The starting design is a 123-residue nanobody that sits against a helix and the adjoining loop of a YCII-related domain-containing protein from Actinomycetes. All structures and binding effects here are model predictions, and experiments might show something different.

Target sequence: MEPALQETFLMERYWPGAGRADVATAEEHLCRAAGELSRDGIPIRIVSSTWVPADEVVLTLFEAGEEDDVLEVSRRGGYPFDRMQRVEVVTEASRRWRGYDEHVRYQAR

Starting nanobody: QVQLQESGGGLVQAGDSLRLSCAASGRISTFLAMGWFRQAPGKEREFVAASAFEDNYADSVKGRFTISRNNAKNTVYLQMNSLKPEDTAVYYCVASKKGNVNSVLDPSRYDYWGQGTQVTVSS

Backbone model:
């Protein structure tokens, strides 16, 4: 069986007035929803979530088989968003590190 | 292509009830909002109700209309009670994949529109 193809999606939520606790609670719900789909065999995971307080925005990066899977995570998690786009992560040519991340902080120079 | 198909419209008397249904057909998709707009002759389209993360109602229908959804079937319902002649309009089913609940009242949010079903309330 071939591994499922994965796409990358960036979810942007504009969230005026949110505090740290609000963001943490909402992200917990989102992670739980993604875990539910993953346990049901739907390939999806949250790669990262970045809160930018100055811009009042939370940016969540997903790997998923299709956009509808990310929309389902949003729905189950009760997590609204303003924009969702398929993206490609542009990194330095360190491709062999993708599946094994033990030295990233140590090698930053 | 996704198509929205309304049903349940018709001619009724003031004070009657009607239930509208709308089902998505074609490629199955997750919608984050489904709802209803209406347009009376000679008037602009107006928001009636939408179900997203919360249910939202126009002031003119609150307490009389109830929206509900079956997410697994991409189906939305509008229970219309205590109908008035001013409820006479073509009712359009709408759907969106956008997650922003603050814009459910804006018709430009909805990329999917049904063909409409006529509701006529005679006095």
């Amino acid at each position: 069986m071939e591994p499922a193809l994965q796409e990358t999606f960036l979810m942007e939520r504009y969230w005026p007035g949110a505090g740290r606790a609000d963001v943490a609670t909402a992200e917990e719900h989102l992670c739980r929803a993604a875990g539910e789909l993953s346990r049901d065999g739907i390939p999806i995971r949250i790669v990262s979530s970045t809160w930018v307080p100055a811009d009042e925005v939370v940016l969540t990066l997903f790997e998923a088989g299709e956009e509808d899977d990310v929309l389902e995570v949003s729905r189950r998690g009760g997590y609204p968003f303003d924009r969702m786009q398929r993206v490609e992560v542009v990194t330095e040519a360190s491709r062999r590190w993708r599946g094994y991340d033990e030295h990233v902080r140590y090698q930053a120079r | 292509q996704v198509q929205l198909q309304e049903s349940g419209g018709g001619l009724v008397q003031a004070g009657d009830s009607l239930r509208l249904s709308c089902a998505a057909s074609g490629r199955i998709s997750t919608f984050l909002a489904m709802g209803w707009f209406r347009q009376a002759p000679g008037k602009e389209r107006e928001f009636v109700a939408a179900s997203a993360f919360e249910d939202n109602y126009a002031d003119s229908v609150k307490g009389r209309f109830t929206i509900s959804r079956n997410n697994a079937k991409n189906t939305v319902y509008l229970q219309m009670n205590s109908l008035k002649p001013e409820d006479t309009a073509v009712y359009y089913c709408v759907a969106s994949k956008k997650g922003n609940v603050n814009s459910v009242l804006d018709p430009s949010r909805y990329d999917y529109w049904g063909q409409g079903t006529q509701v006529t309330v005679s006095s």

Numbering is sequential along each chain, with no antibody scheme applied. CDR1 covers the helix: S29 hydrogen-bonds to target D68, T30 rests on target L71, and L32 fits against target L71, R75 and F81. In CDR2, F53 lies over the target loop at G78, Y79 and P80, while framework N71 leans on target R75. From CDR3, K97 forms a salt bridge with target D68 and touches L71, and N100 hydrogen-bonds to target D82 and, backbone to backbone, to F81.

For the variant combining L32->I, F53->I and K97->L, the interface with the target is predicted to be weaker. No reliable pose emerges, so only the old contacts can guide us. Leucine cannot replace the salt bridge to target D68, and the isoleucines reshape the surfaces that meet the helix and loop. Any of these could be responsible.

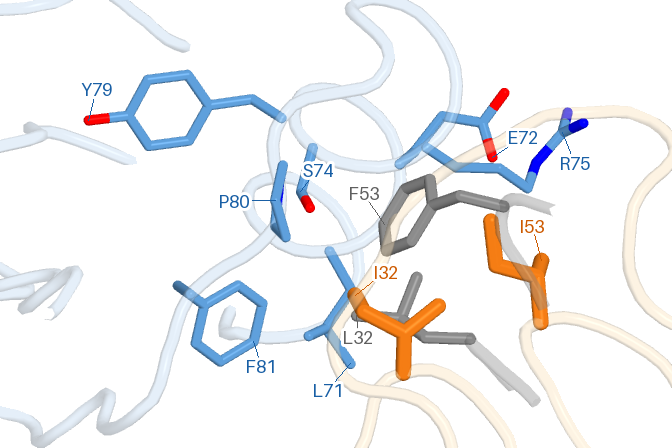
L32->I and F53->I near target L71, R75, Y79, P80 and F81, with old side chains in gray, new ones in orange and target residues in blue. Here and below, any dashes link polar atoms that lie close in one sampled model; the text goes by what most predictions agree on, which may be fewer bonds.

With N100->G alone, the binder is expected to underperform the starting design, which remains the current lead. Its placement becomes uncertain. Glycine could still pair with the backbone of target F81, but it offers D82 no side chain and probably loosens this stretch of CDR3.

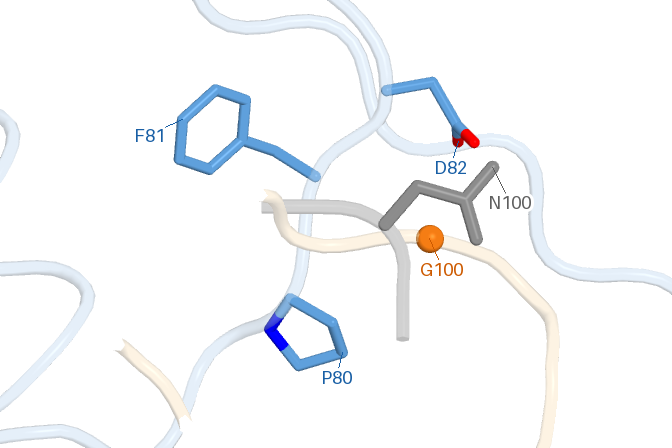
N100->G beside target P80, F81 and D82.

In the variant with I28->L, F53->L and G99->A, modelled recognition of the target is poorer than in the current lead, and the pose is unresolved. Binder I28 only grazes target D68, as G99 does P80 and F81. Losing the aromatic ring over the target loop is a plausible cause, though the mutations cannot be separated.

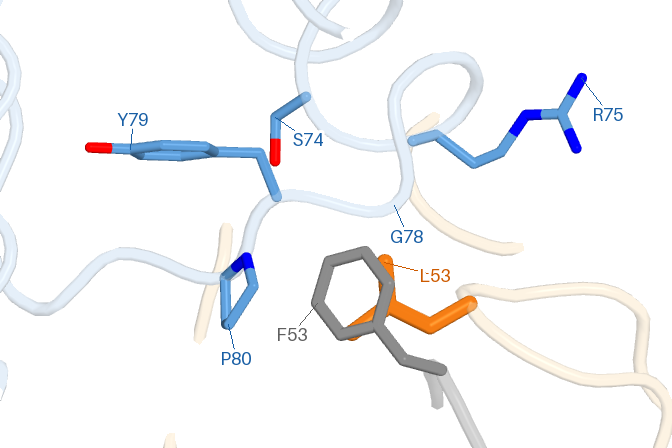
F53->L beside target G78, Y79 and P80.

Incorporating K97->N is predicted to reduce affinity, and it leaves no dependable pose. Lysine offers both a positive charge for target D68 and a long aliphatic stem for L71. Short, neutral asparagine is probably a poor substitute in either role.

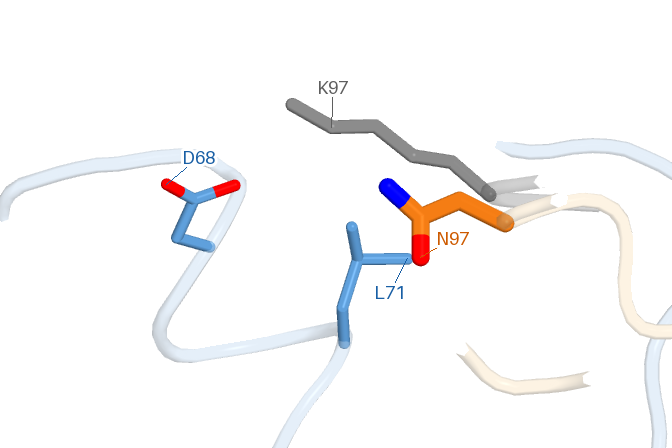
K97->N with target D68 and L71.

The T30->I variant is computed to bind worse than the current lead. Threonine rests on target L71, and a more hydrophobic residue might seem a natural partner, yet the complex becomes poorly defined. Isoleucine may simply be too large for the space against the helix.

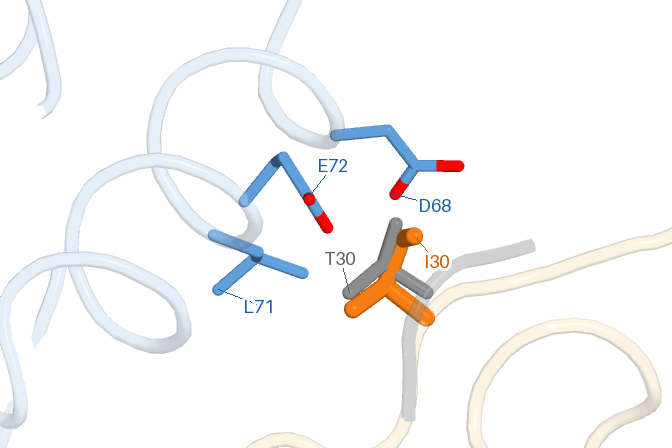
T30->I next to target D68, L71 and E72.

With S29->G, the binder is predicted to outperform the current lead. The serine's hydrogen bond to target D68 gives way to a glancing contact, but neighbouring T30 gains a hydrogen bond to target E72 and packing against E72 and R75. Removing the serine side chain apparently lets CDR1 settle more fully on the helix. This variant becomes the current lead.

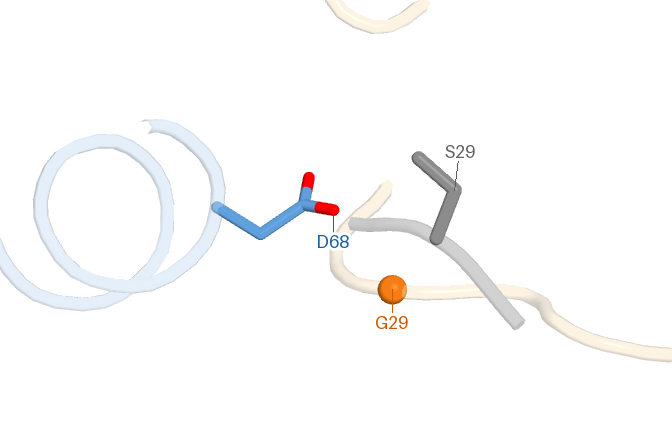
S29->G beside target D68.

In the variant adding F31->R, F53->Y and G99->Y, predicted recognition is far poorer, with no trustworthy pose. In the current lead, F31 brushes target R75, F53 covers the loop, and G99 makes a backbone hydrogen bond with target F81. Arginine could repel R75, and either tyrosine could crowd its surroundings.

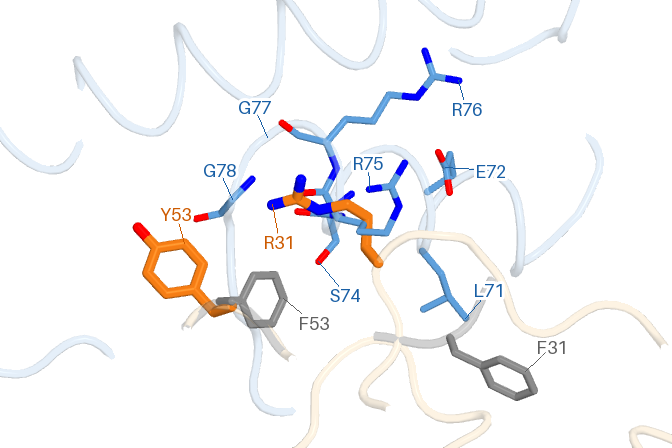
F53->Y and F31->R laid onto the earlier design's pose, near target S74, R75, R76 and G78.

Incorporating L32->G and G99->A is expected to reduce affinity sharply. The binder can no longer be placed with confidence. Glycine removes the side chain that meets target L71, R75 and F81, while alanine may disturb the backbone pairing with F81. Their separate costs are unknown.

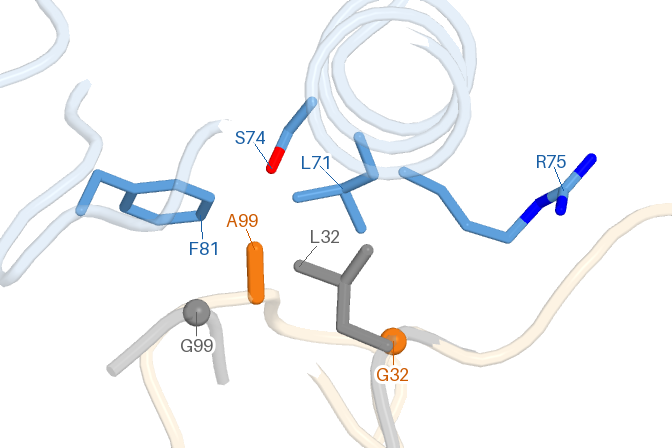
L32->G and G99->A on the earlier design's pose, with target L71, R75 and F81.

For the variant with G29->A and L32->I, the modelled interface is stronger. Alanine, like glycine, only skims target D68, and isoleucine keeps L71 and F81 while releasing R75. Binder T30 gives up its hydrogen bond to target E72 and its contact with R75, and now packs against D68 and hydrogen-bonds to its backbone. Framework R69 comes near target R75, a potentially repulsive pairing. A better seating of CDR1 may outweigh that, though neither mutation can be credited alone. Both pass into the current lead.

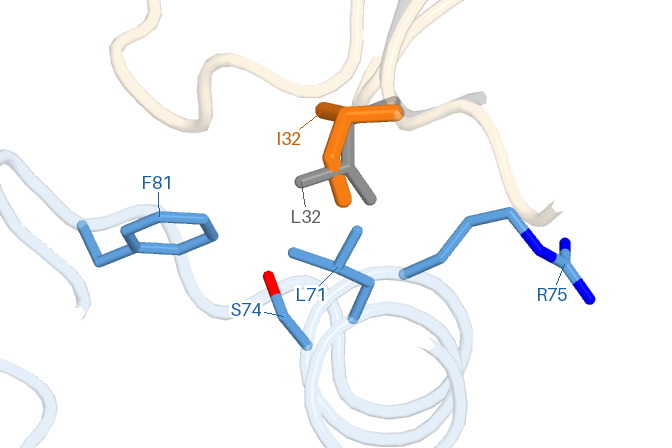
L32->I among target L71, S74, R75 and F81.

With F53->N, the binder is predicted to fall far short of the current lead, and its pose is undetermined. This isolates position 53. Phenylalanine lays a broad nonpolar face over target G78, Y79 and P80, and aromatic rings pack well on proline. A small polar amide presumably cannot cover that surface.

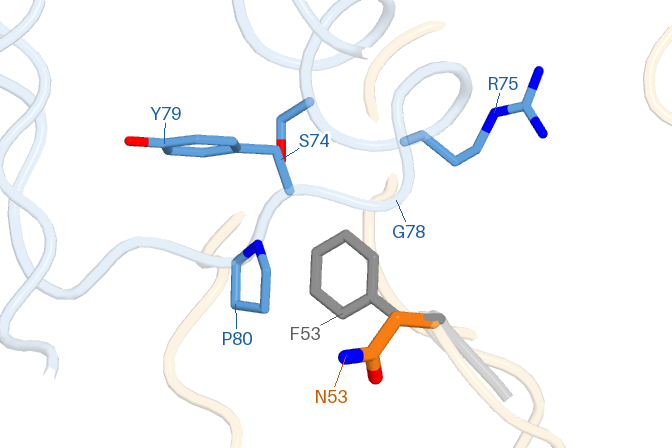
F53->N on the earlier design's pose, beside target G78, Y79 and P80.

In the variant carrying T30->V, I32->K and G99->A, computed recognition is much poorer, and no clear binding mode remains. Valine lacks threonine's hydroxyl, lysine brings a charge to the hydrophobic patch of target L71 and F81, and alanine may strain the backbone at position 99. Burying a charge looks costly, but that effect is not isolated.

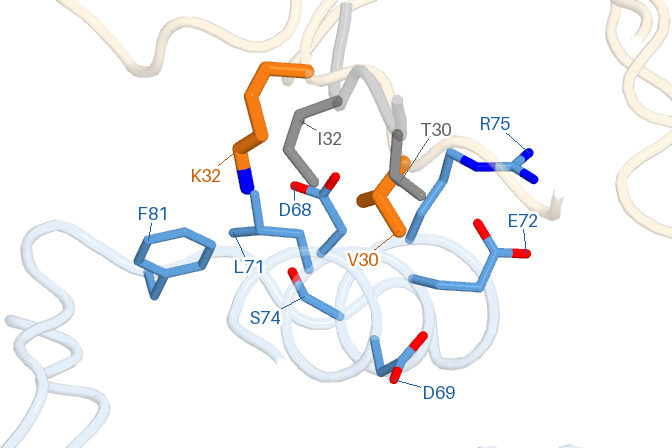
T30->V and I32->K near target D68, L71, E72 and F81.

Incorporating I32->Q and F53->Y is predicted to weaken binding greatly, leaving the pose uncertain. Both mutations add polar groups at packing sites: an amide against target L71 and F81, and a hydroxyl by the loop at G78 to P80. Either might shed water without finding a hydrogen-bond partner.

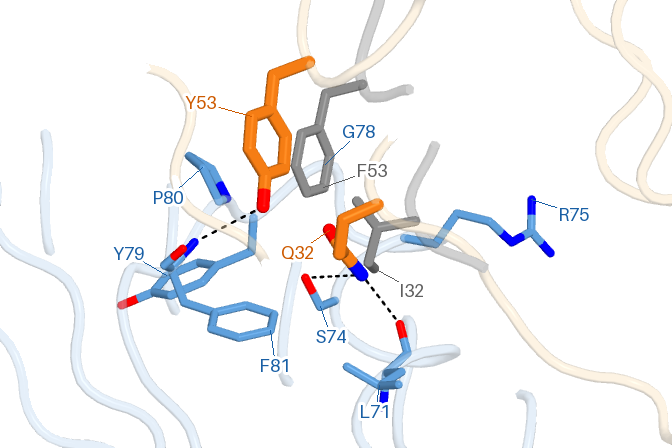
F53->Y and I32->Q with target L71, G78, Y79, P80 and F81.

For the variant with I32->L and F53->L, the computed interface is far weaker and has no settled geometry. Leucine at position 32 packs against target L71 and F81 in the earlier leads, so suspicion falls mainly on position 53. Hydrophobicity without a flat ring may be insufficient for the target loop.

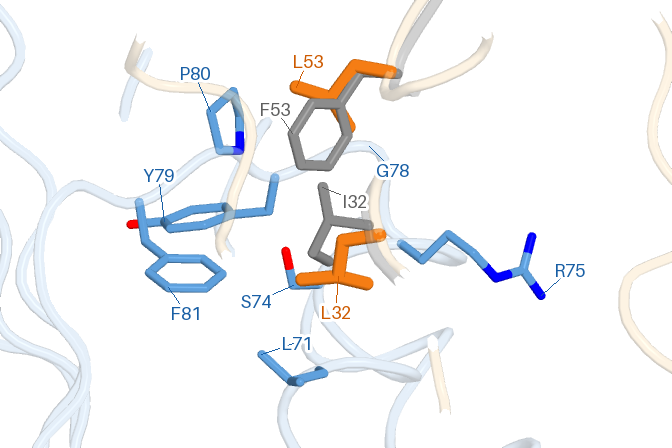
F53->L and I32->L on the earlier design's pose, near target L71, Y79, P80 and F81.

With A29->P, the binder is expected to underperform the current lead. Proline still just brushes target D68, but binder T30 loses its packing on that aspartate and K97 loses its salt bridge to it. Framework R69 also moves away from target R75, evidently too little compensation. Proline's constrained backbone probably shifts how CDR1 sits.

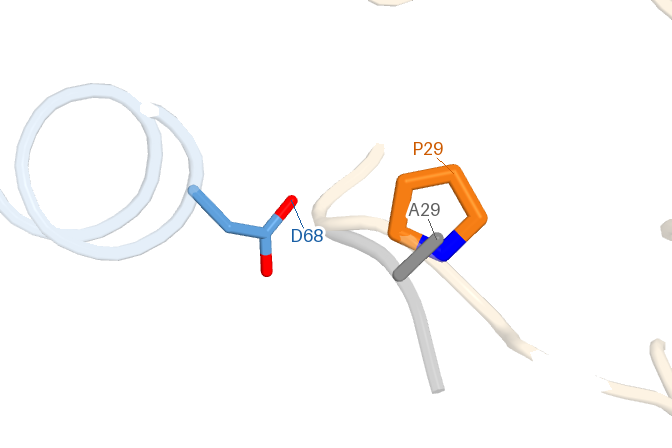
A29->P beside target D68.

In the variant with T30->V, L105->P and R109->F, predicted recognition improves over the current lead. Valine loses threonine's hydrogen bond to the backbone of target D68, but keeps its own backbone hydrogen bond to that residue and the packing on D68, L71 and E72. The hydroxyl therefore seems dispensable. Binder positions 105 and 109 make no persistent target contact before or after, so the contacts do not explain the gain. All three mutations join the current lead.

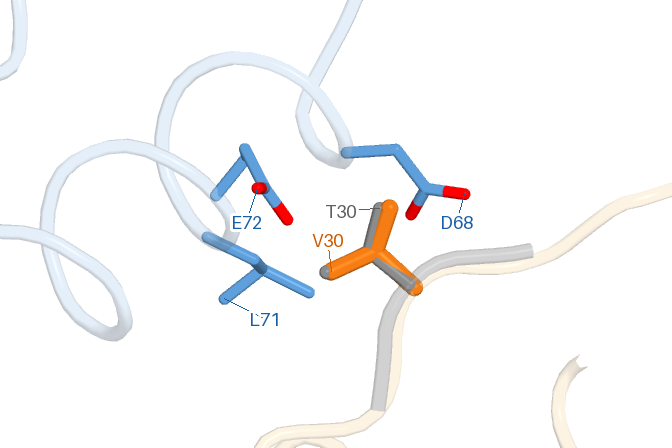
T30->V against target D68, L71 and E72.

Incorporating V30->I, F53->L and G99->S is computed to cut affinity severely, with no convincing pose. Isoleucine adds bulk against the target helix, leucine removes the ring from the loop, and serine adds a side chain where the backbone meets target F81. Each repeats or resembles a mutation from an earlier losing variant, and all may contribute.

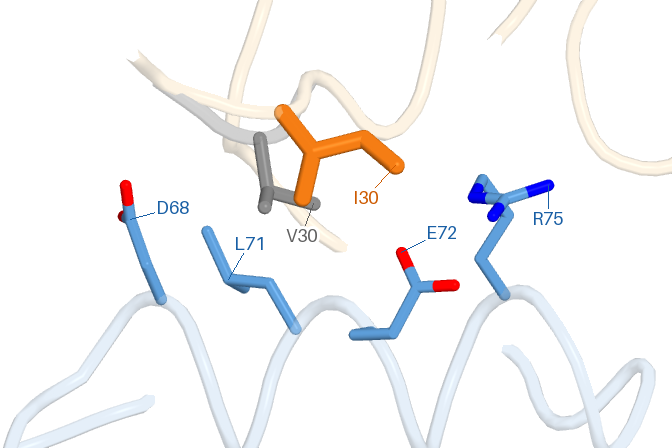
V30->I on the earlier design's pose, with target D68, L71, E72 and R75.

The variant with F53->R, K98->I and G99->A is predicted to bind far worse, and its position on the target is unclear. Binder K98 has only a fleeting contact with target F81. The likelier problems are a charged, flexible arginine over target Y79 and P80, and alanine at the backbone pairing with F81.

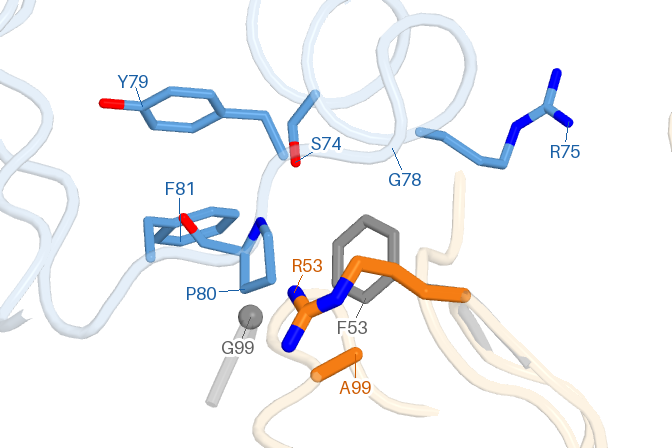
F53->R and G99->A on the earlier design's pose, beside target G78, Y79, P80 and F81.

With K98->P alone, the binder is expected to underperform the current lead by a wide margin, again without a reliable pose. The lysine's slight contact with target F81 hardly accounts for that. More likely, proline distorts the backbone that presents binder K97 on one side and G99 and N100 on the other.

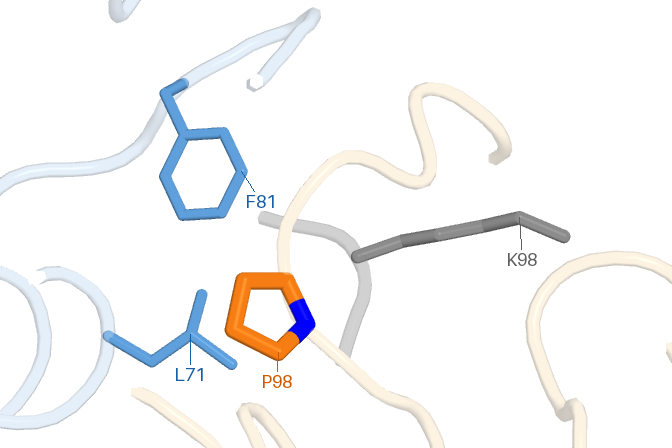
K98->P near target L71 and F81.

The best design overall carries S29->A (by way of glycine), T30->V, L32->I, L105->P and R109->F. It is predicted to bind far better than the starting nanobody, with moderate confidence in the modelled interface.

Final nanobody: QVQLQESGGGLVQAGDSLRLSCAASGRIAVFIAMGWFRQAPGKEREFVAASAFEDNYADSVKGRFTISRNNAKNTVYLQMNSLKPEDTAVYYCVASKKGNVNSVPDPSFYDYWGQGTQVTVSS

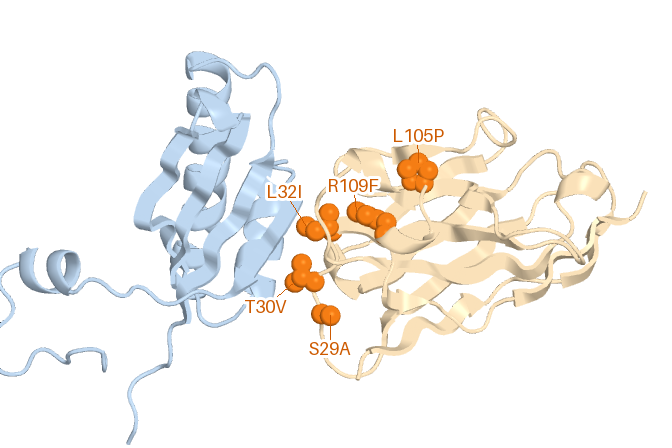
The final complex, with the target in pale blue, the binder in pale orange and side chains that differ from the start as orange spheres.

Against this target, the predictions favor a compact CDR1 on the helix. That means a small residue such as alanine or glycine at binder position 29, valine or threonine at 30 against target D68, L71 and E72, and isoleucine or leucine at 32 against target L71 and F81. The target loop at G78 to P80 is best served by phenylalanine at binder position 53: every variant replacing it fares worse, although only asparagine is tested alone.

In CDR3, the favored arrangement keeps K97 paired with target D68, G99 and N100 bonded to the backbone of target F81, N100 reaching target D82, and V101 resting on target P80. Framework N71 continues to lean on target R75. Binder P105 and F109 belong to the best design, but their individual value is unknown.

The predictions argue against proline at binder positions 29 or 98, isoleucine at 30, and losing the side chains of K97 or N100. They also discourage glycine or polar residues at 32 and any side chain at 99, though that evidence comes only from combined mutations.